Biochemist: The target is transcriptional regulator HU subunit alpha from Roseovarius: MASRSTTSPKSKAAATAPAAPAKADLDVVTETTAAEIVSTELKKQELLQLVADRADLNKNKVKPVVEAMLEVLGEALAEGRELNLKPLGKVKINRQKEVGNARVTVAKIRQSKDDDTSGNG

The starting minibinder is: SYLRERLVSGARGLREEFKQNKNPRIRELGVRGTDEAIREPDATSAAMYIYYALVDAAAEGARS

Folding the sequences together gives this model.
């Protein structure tokens, strides 16, 4: 059998074994939790970059302002204040409780579904 | 207040960036919003003006 004469390549075995086990872990976690919400975190640095890019601003100028803005908004939430932050939404505080050295705020965010899902154009 | 001063300082920097933008709508929206934030004595209201300036500028950028 001419096709059996390929026994020389050793790299086939190494490539096969390591790849298969890693995918099994992902499938189990993703399928179990993906039924409702797949959570991907939006970190501050990505937010700053997106804002700077879309508004055509220097990220270095955006960062200190956004940080101060978030601190002010955080204080307003801690005081139980309602926030109207369209298009993010309206934030209404349901309850707050202190847990250790943190404050947990339970809130609802109502977001409008605008007809303008695409630009005017 | 300390947070308001930080907001106003940052808003001044953003205002300069907006003034140099090539898109006249982004310039108008950004300069207006940052000017309102700078003269707002309440820190929460100033933060809201900055928020809307960024949102409006980003929405204009997405349309182009």
């Amino acid at each position: 059998m001419a096709s059996r004469s390929t026994t020389s390549p050793k790299s086939k075995a190494a490539a096969t074994a390591p790849a298969a086990p890693a995918k099994a872990d992902l499938d189990v976690v993703t399928e179990t939790t993906a039924a409702e919400i797949v959570s991907t975190e939006l970190k501050k640095q990505e937010l700053l970059q997106l804002v700077a890019d879309r508004a055509d601003l220097n990220k270095n100028k955006v960062k200190p302002v956004v940080e101060a803005m978030l601190e002010v908004l955080g204080e307003a939430l801690a005081e139980g204040r309602e926030l109207n932050l369209k298009p993010l939404g309206k934030v209404k505080i349901n309850r707050q409780k202190e847990v250790g050295n943190a404050r947990v705020t339970v809130a609802k965010i109502r977001q409008s579904k605008d007809d303008d899902t695409s630009g005017n154009g | 207040s300390y947070l308001r001063e930080r907001l106003v300082s940052g808003a001044r920097g953003l205002r300069e960036e907006f003034k140099q933008n090539k898109n006249p709508r982004i310039r108008e929206l950004g300069v207006r919003g940052t000017d309102e934030a700078i003269r707002e004595p309440d820190a929460t209201s100033a933060a809201m003006y900055i928020y809307y300036a960024l949102v409006d500028a980003a929405a204009e950028g997405a349309r182009s």

Where do they meet?

Structural biologist: The binder's first and third helices cover a helical target surface including Val51, Val65, Met69 and Val72, and reach the strand and loop from Asn84 to Leu88. All structures and binding effects here are computed, and none has been tested experimentally.

Biochemist: The first round makes binder replacements R6W and M48W. What happens?

Structural biologist: Arg6 touches target Ala68 and forms a salt bridge with Glu71; Met48 contacts target Leu85. The predicted effect is strongly negative, with no reliable pose. Lost charge pairing or added bulk could be responsible.

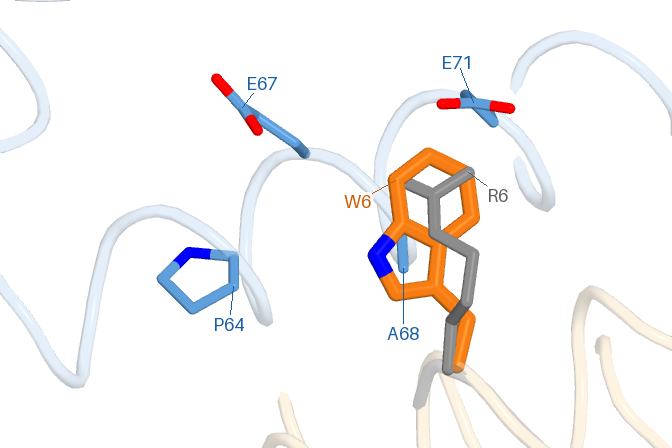
R6W, overlaid on the earlier pose near target Ala68 and Glu71, with the old side chain gray, the new orange and target residues blue. Each close-up shows one of several predicted models, with close polar atoms joined by dashes; the text counts only contacts that most of the models share.

Biochemist: And A43S with Y51K?

Structural biologist: Ala43 meets target Val72. Tyr51 lies against target Met69, Leu85 and Lys86, hydrogen-bonding to the Leu85 and Leu88 backbone. The pair is computed to be very unfavorable. No dependable pose emerges, perhaps because lysine puts charge on a greasy patch.

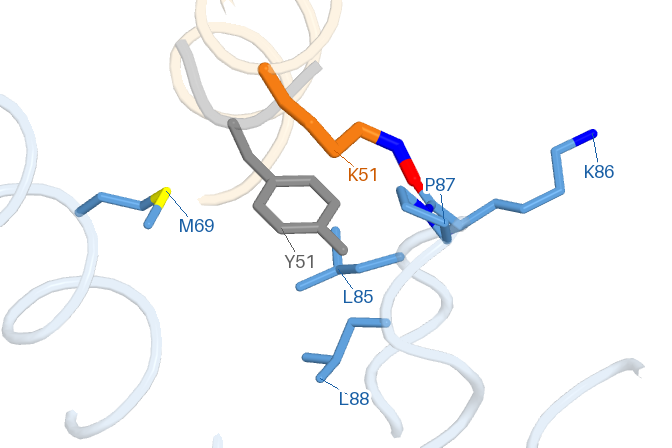
Y51K beside target Met69, Leu85 and Lys86.

Biochemist: What about Y51D and L54T?

Structural biologist: Besides that tyrosine, this changes Leu54, which touches target Val51. It is predicted to destabilize the complex greatly, leaving the placement uncertain. Both replacements probably sacrifice hydrophobic cover.

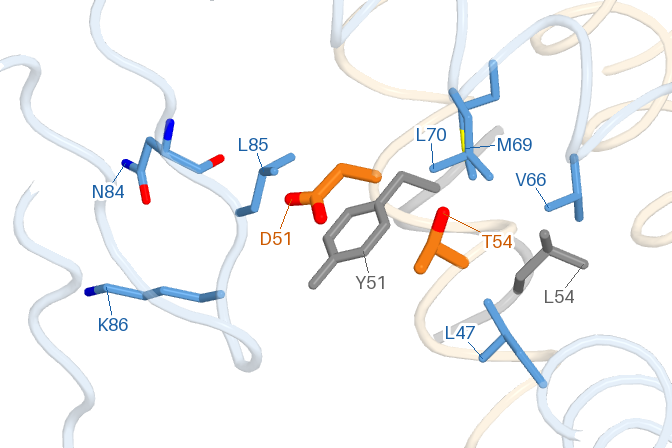
Y51D and L54T on the earlier pose, near target Met69 and Leu85.

Biochemist: S45K with Y51F?

Structural biologist: Ser45 has no steady target contact, while Tyr51 both packs and hydrogen-bonds. The predicted effect is negative. Lys45 stays unengaged; Phe51 contacts target Met69, Leu85, Pro87 and Leu88 but lacks the backbone bonds, suggesting the hydroxyl matters.

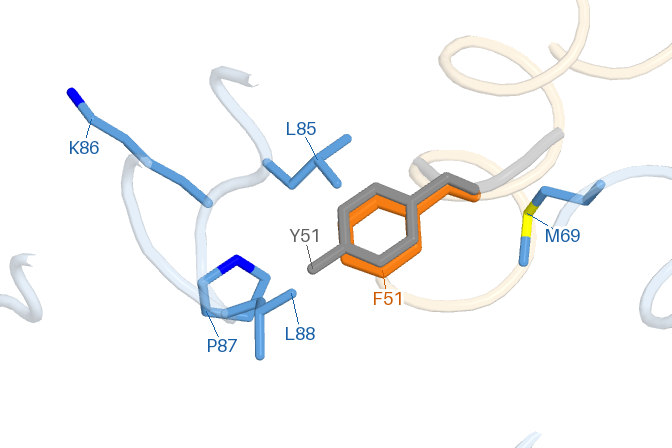
Y51F with target Met69, Leu85, Pro87 and Leu88.

Biochemist: How do E17T and A47W fare?

Structural biologist: Glu17 rests against target Asn58 and Lys61, and Ala47 against target Met69 and Val72. Together they are computed to be highly unfavorable, without a convincing pose. Tryptophan may not fit where a methyl group did.

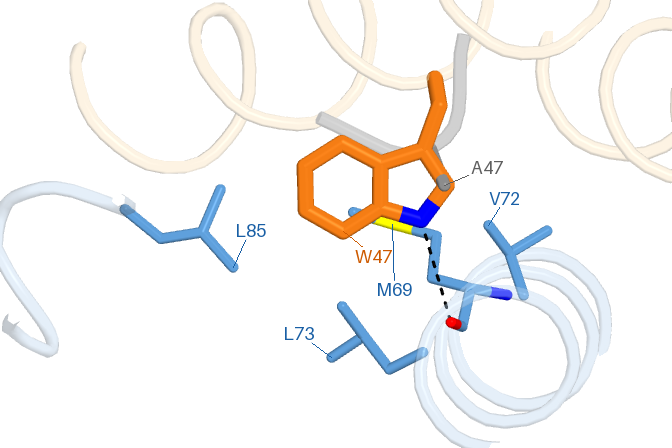
A47W near target Met69 and Val72.

Biochemist: Next, E36L and A58V?

Structural biologist: Glu36, in the second helix, makes no lasting target contact; Ala58, in the third, touches target Arg54. This is predicted to stabilize the complex, and both carry forward into the current lead. Leu36 stays off the interface, while Val58 also reaches target Val51, plausibly filling nonpolar space. Binder Glu17 and Asn21 gain backbone bonds to target Asn58 and Ala55, respectively, though some contacts go, including binder Leu54's with target Val51.

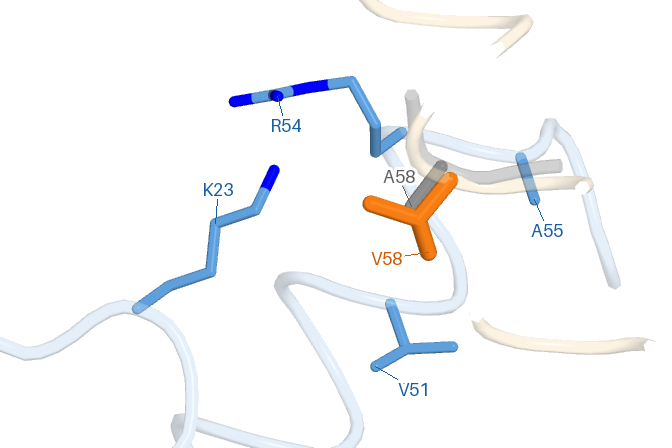
A58V beside target Val51 and Arg54.

Biochemist: What of L3H and V58L?

Structural biologist: Leu3 covers target Glu71, Val72 and Glu75; Val58 meets target Val51 and Arg54. The combination is computed to be unfavorable. Leu58 keeps both partners, whereas His3 trades its packing for a hydrogen bond to Glu71, probably a poor exchange.

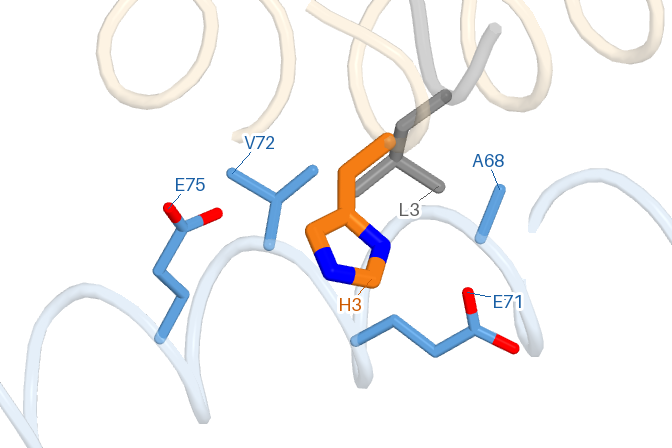
L3H near target Glu71, Val72 and Glu75.

Biochemist: And G13P with S64Q?

Structural biologist: Gly13, in the first helix, grazes target Lys61; terminal Ser64 has no steady partner. The predicted effect is positive, so both join the current lead. Pro13 packs against Lys61, and Gln64 remains free. The added contact may help, but proline often strains helices, and neither replacement is tested alone.

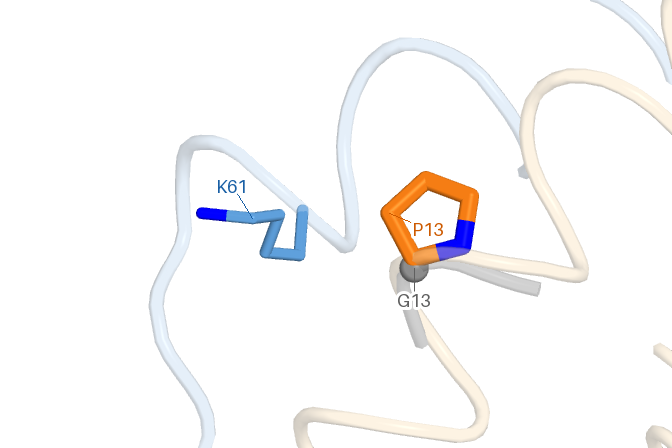
G13P beside target Lys61.

Biochemist: Then P13F and A62T?

Structural biologist: Pro13 has that Lys61 contact, and Ala62 just brushes target Arg54. The pair is predicted to destabilize the complex sharply. Phe13 only skims Lys61, and Thr62 still brushes Arg54. These contacts don't explain so large a change.

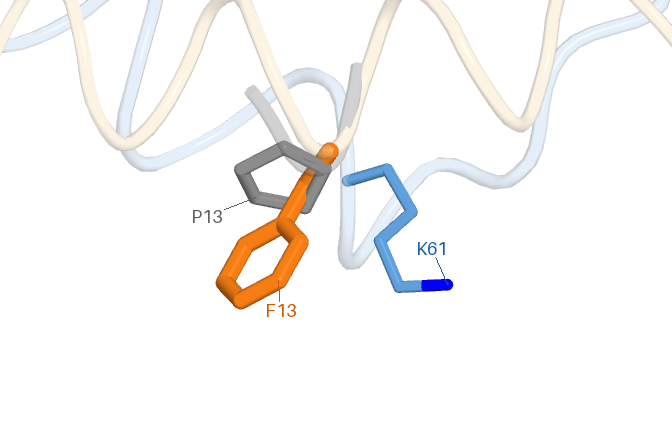
P13F beside target Lys61.

Biochemist: L14A with V58L?

Structural biologist: Leu14 contacts target Lys61 and Val65; Val58 contacts target Val51 and Arg54. The predicted effect is roughly neutral, so the current lead stands. Ala14 retains Val65 and Leu58 both partners. Binder Pro13 loses Lys61, while binder Leu54 gains target Met69, possibly compensating. Leucine seems tolerable at 58, pointing toward His3 as the earlier problem.

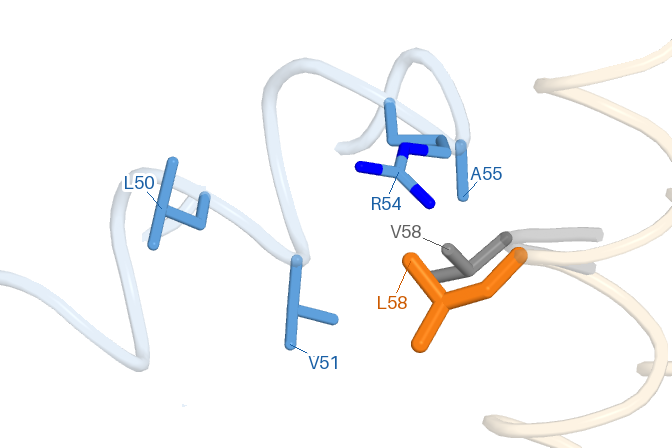
V58L near target Val51 and Arg54.

Biochemist: How about L7M and Y51L?

Structural biologist: Leu7 sits on target Ala68 and Met69. In the current lead, Tyr51 keeps its packing and bonds to the backbone of target Leu85 and Lys86. The result is computed to be strongly unfavorable. Met7 preserves its contacts; Leu51 keeps Met69 and Leu85 but loses Lys86 and both bonds. Despite new contacts from binder Tyr52 and Leu54, hydrophobicity alone seems insufficient here.

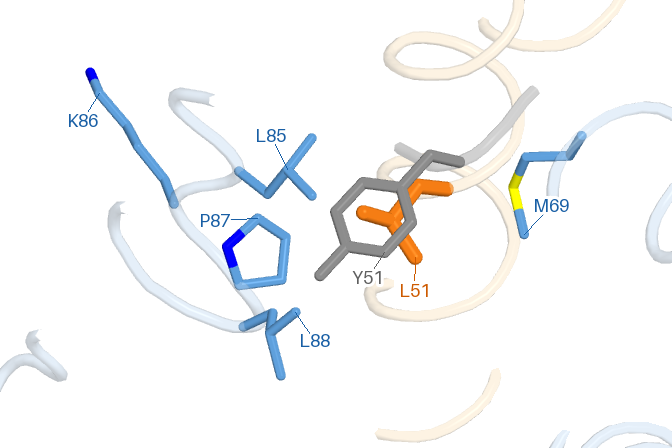
Y51L with target Met69, Leu85 and Lys86.

Biochemist: A43D and I50N?

Structural biologist: Ala43 touches target Val72, and Ile50 target Val65 and Met69. The predicted effect is severely negative, with no trustworthy pose. Polar groups would likely shed water here without finding partners.

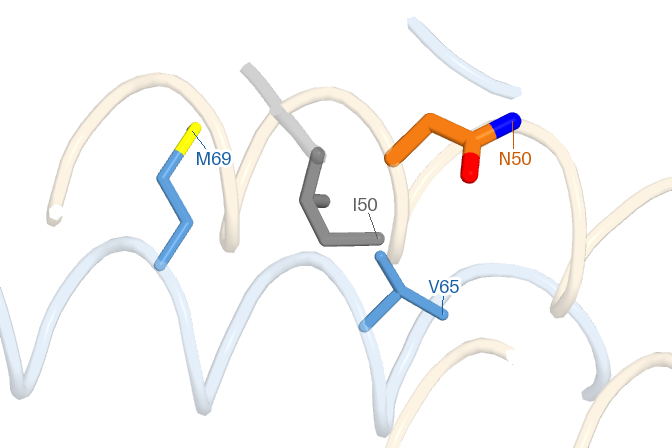
I50N near target Val65 and Met69.

Biochemist: What happens with F18H and N21F?

Structural biologist: Phe18 leans on target Leu57, and the loop residue Asn21 hydrogen-bonds to the backbone of target Ala55 and Asp56. These are predicted to destabilize the complex heavily. The pose is unresolved; presumably histidine packs less well, and phenylalanine's side chain cannot supply those bonds.

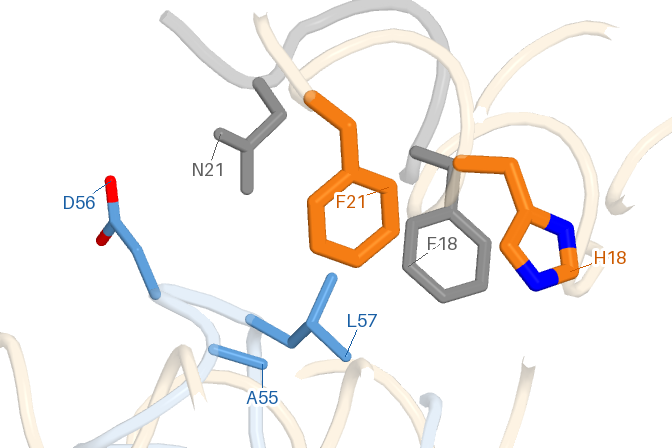
N21F and F18H on the earlier pose, near target Ala55, Asp56 and Leu57.

Biochemist: And A47Q with A57L?

Structural biologist: Ala47 nestles against target Met69 and Val72; Ala57 lightly touches target Arg54 and Ala55. This is computed to be very unfavorable, with no settled pose. As with tryptophan, position 47 may lack room.

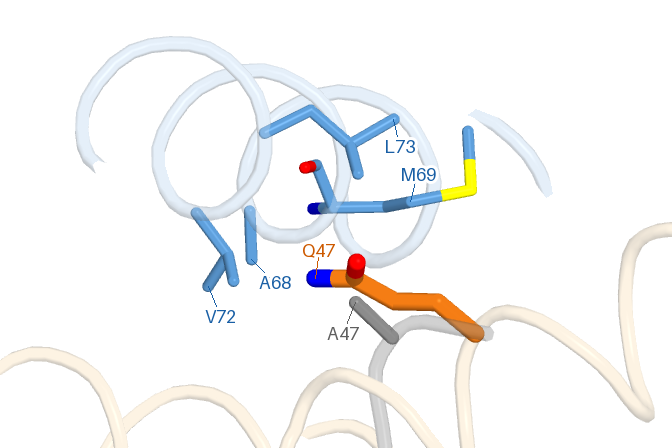
A47Q on the earlier pose, near target Met69 and Val72.

Biochemist: P13S and A43K?

Structural biologist: Pro13 contacts target Lys61, and Ala43 target Val72. Predicted binding is essentially unchanged, and the current lead stays. Ser13 hardly reaches Lys61, while Lys43 swaps Val72 for a salt bridge with target Glu75. Gains and losses may cancel.

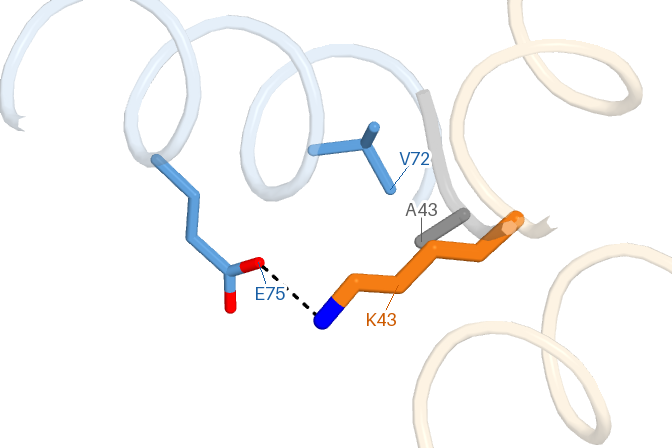
A43K near target Val72 and Glu75.

Biochemist: What about I26F and V58Q?

Structural biologist: Ile26, in the second helix, meets target Ala55; Val58 covers target Val51 and Arg54. The predicted effect is strongly negative. Phe26 retains Ala55, but Gln58 leaves Val51 for Arg54 and Ala55, possibly giving up useful hydrophobic contact. Target Val72 also passes from binder Ala43 to Thr44.

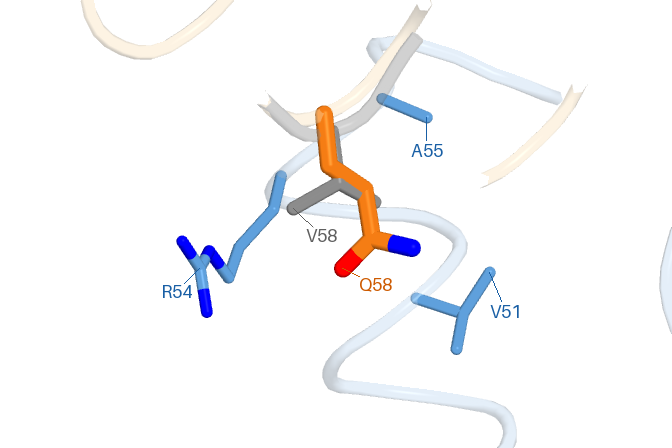
V58Q near target Val51, Arg54 and Ala55.

Biochemist: A57M with G61E?

Structural biologist: Ala57 and Gly61 both graze target Arg54, and Ala57 also Ala55. The pair is predicted to destabilize the complex substantially. Met57 skims target Leu57; Glu61 contacts Ala55 but approaches target Asp56, which probably repels it. Binder Asn21 loses both backbone bonds, and Ile26 its Ala55 contact.

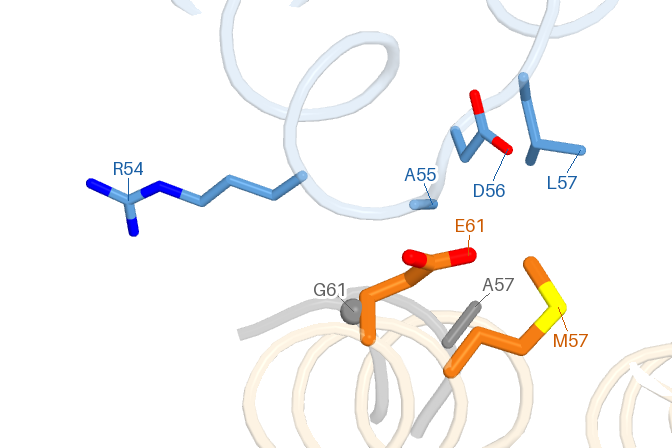
G61E and A57M near target Ala55, Asp56 and Leu57.

Biochemist: Y52W and V58Q?

Structural biologist: Tyr52 hydrogen-bonds to the backbone of target Asn84, and Val58 packs against target Val51 and Arg54. This is computed to be highly unfavorable, and no credible pose appears. Glutamine is again suspect, though losing the tyrosine hydroxyl could contribute.

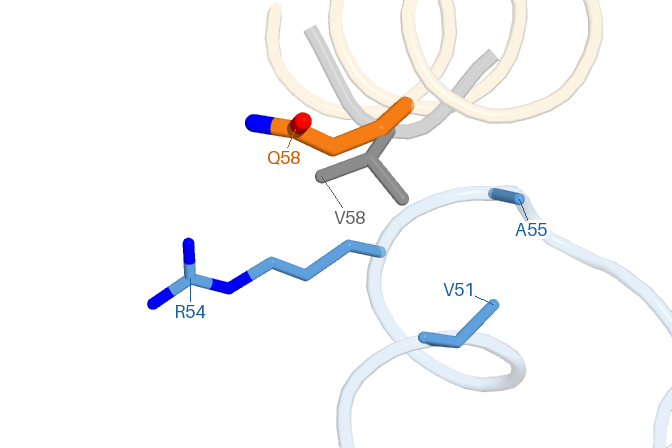
V58Q beside target Val51 and Arg54.

Biochemist: And L3A with Y51F?

Structural biologist: Leu3 spans target Glu71, Val72 and Glu75; Tyr51 packs and bonds at target Leu85 and Lys86. The predicted effect is negative. Ala3 scarcely reaches Val72 and Glu75. Phe51 keeps its packing and adds target Pro87, but again lacks the hydrogen bonds. Either loss could matter.

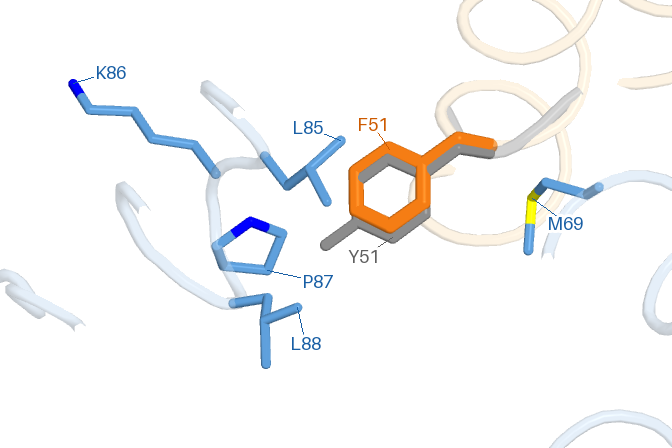
Y51F with target Met69, Leu85, Lys86 and Pro87.

Biochemist: Which design is best overall?

Structural biologist: The one carrying G13P, E36L, A58V and S64Q, predicted to bind far better than the start, with a confidently modeled interface: SYLRERLVSGARPLREEFKQNKNPRIRELGVRGTDLAIREPDATSAAMYIYYALVDAVAEGARQ

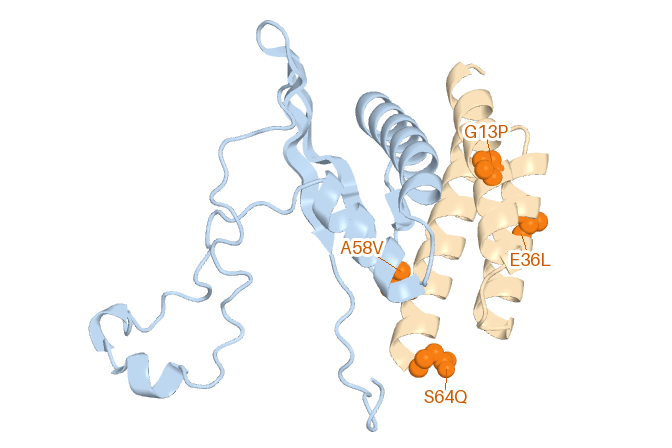
The final complex, with the target pale blue, the binder pale orange and the changed side chains as orange spheres.

Biochemist: So what does this target want?

Structural biologist: Replacements come in pairs, so individual roles are inferred. The predictions favor nonpolar binder residues Leu3, Leu7, Ala47 and Ile50 over the target's surface from Val65 to Val72, with position 47 kept small. They favor tyrosine at 51, combining a ring against target Met69 with hydrogen bonds to the target backbone, and valine or perhaps leucine at 58 against target Val51. Around that core, they favor keeping binder Arg6 for its salt bridge, Phe18 for packing, and Asn21 and Tyr52 for backbone bonds. Binder positions 13, 14 and 43 allow some variation. They disfavor bulk at 47, polar side chains at 50 or 58, every tested substitute for Tyr51, and negative charge beside target Asp56.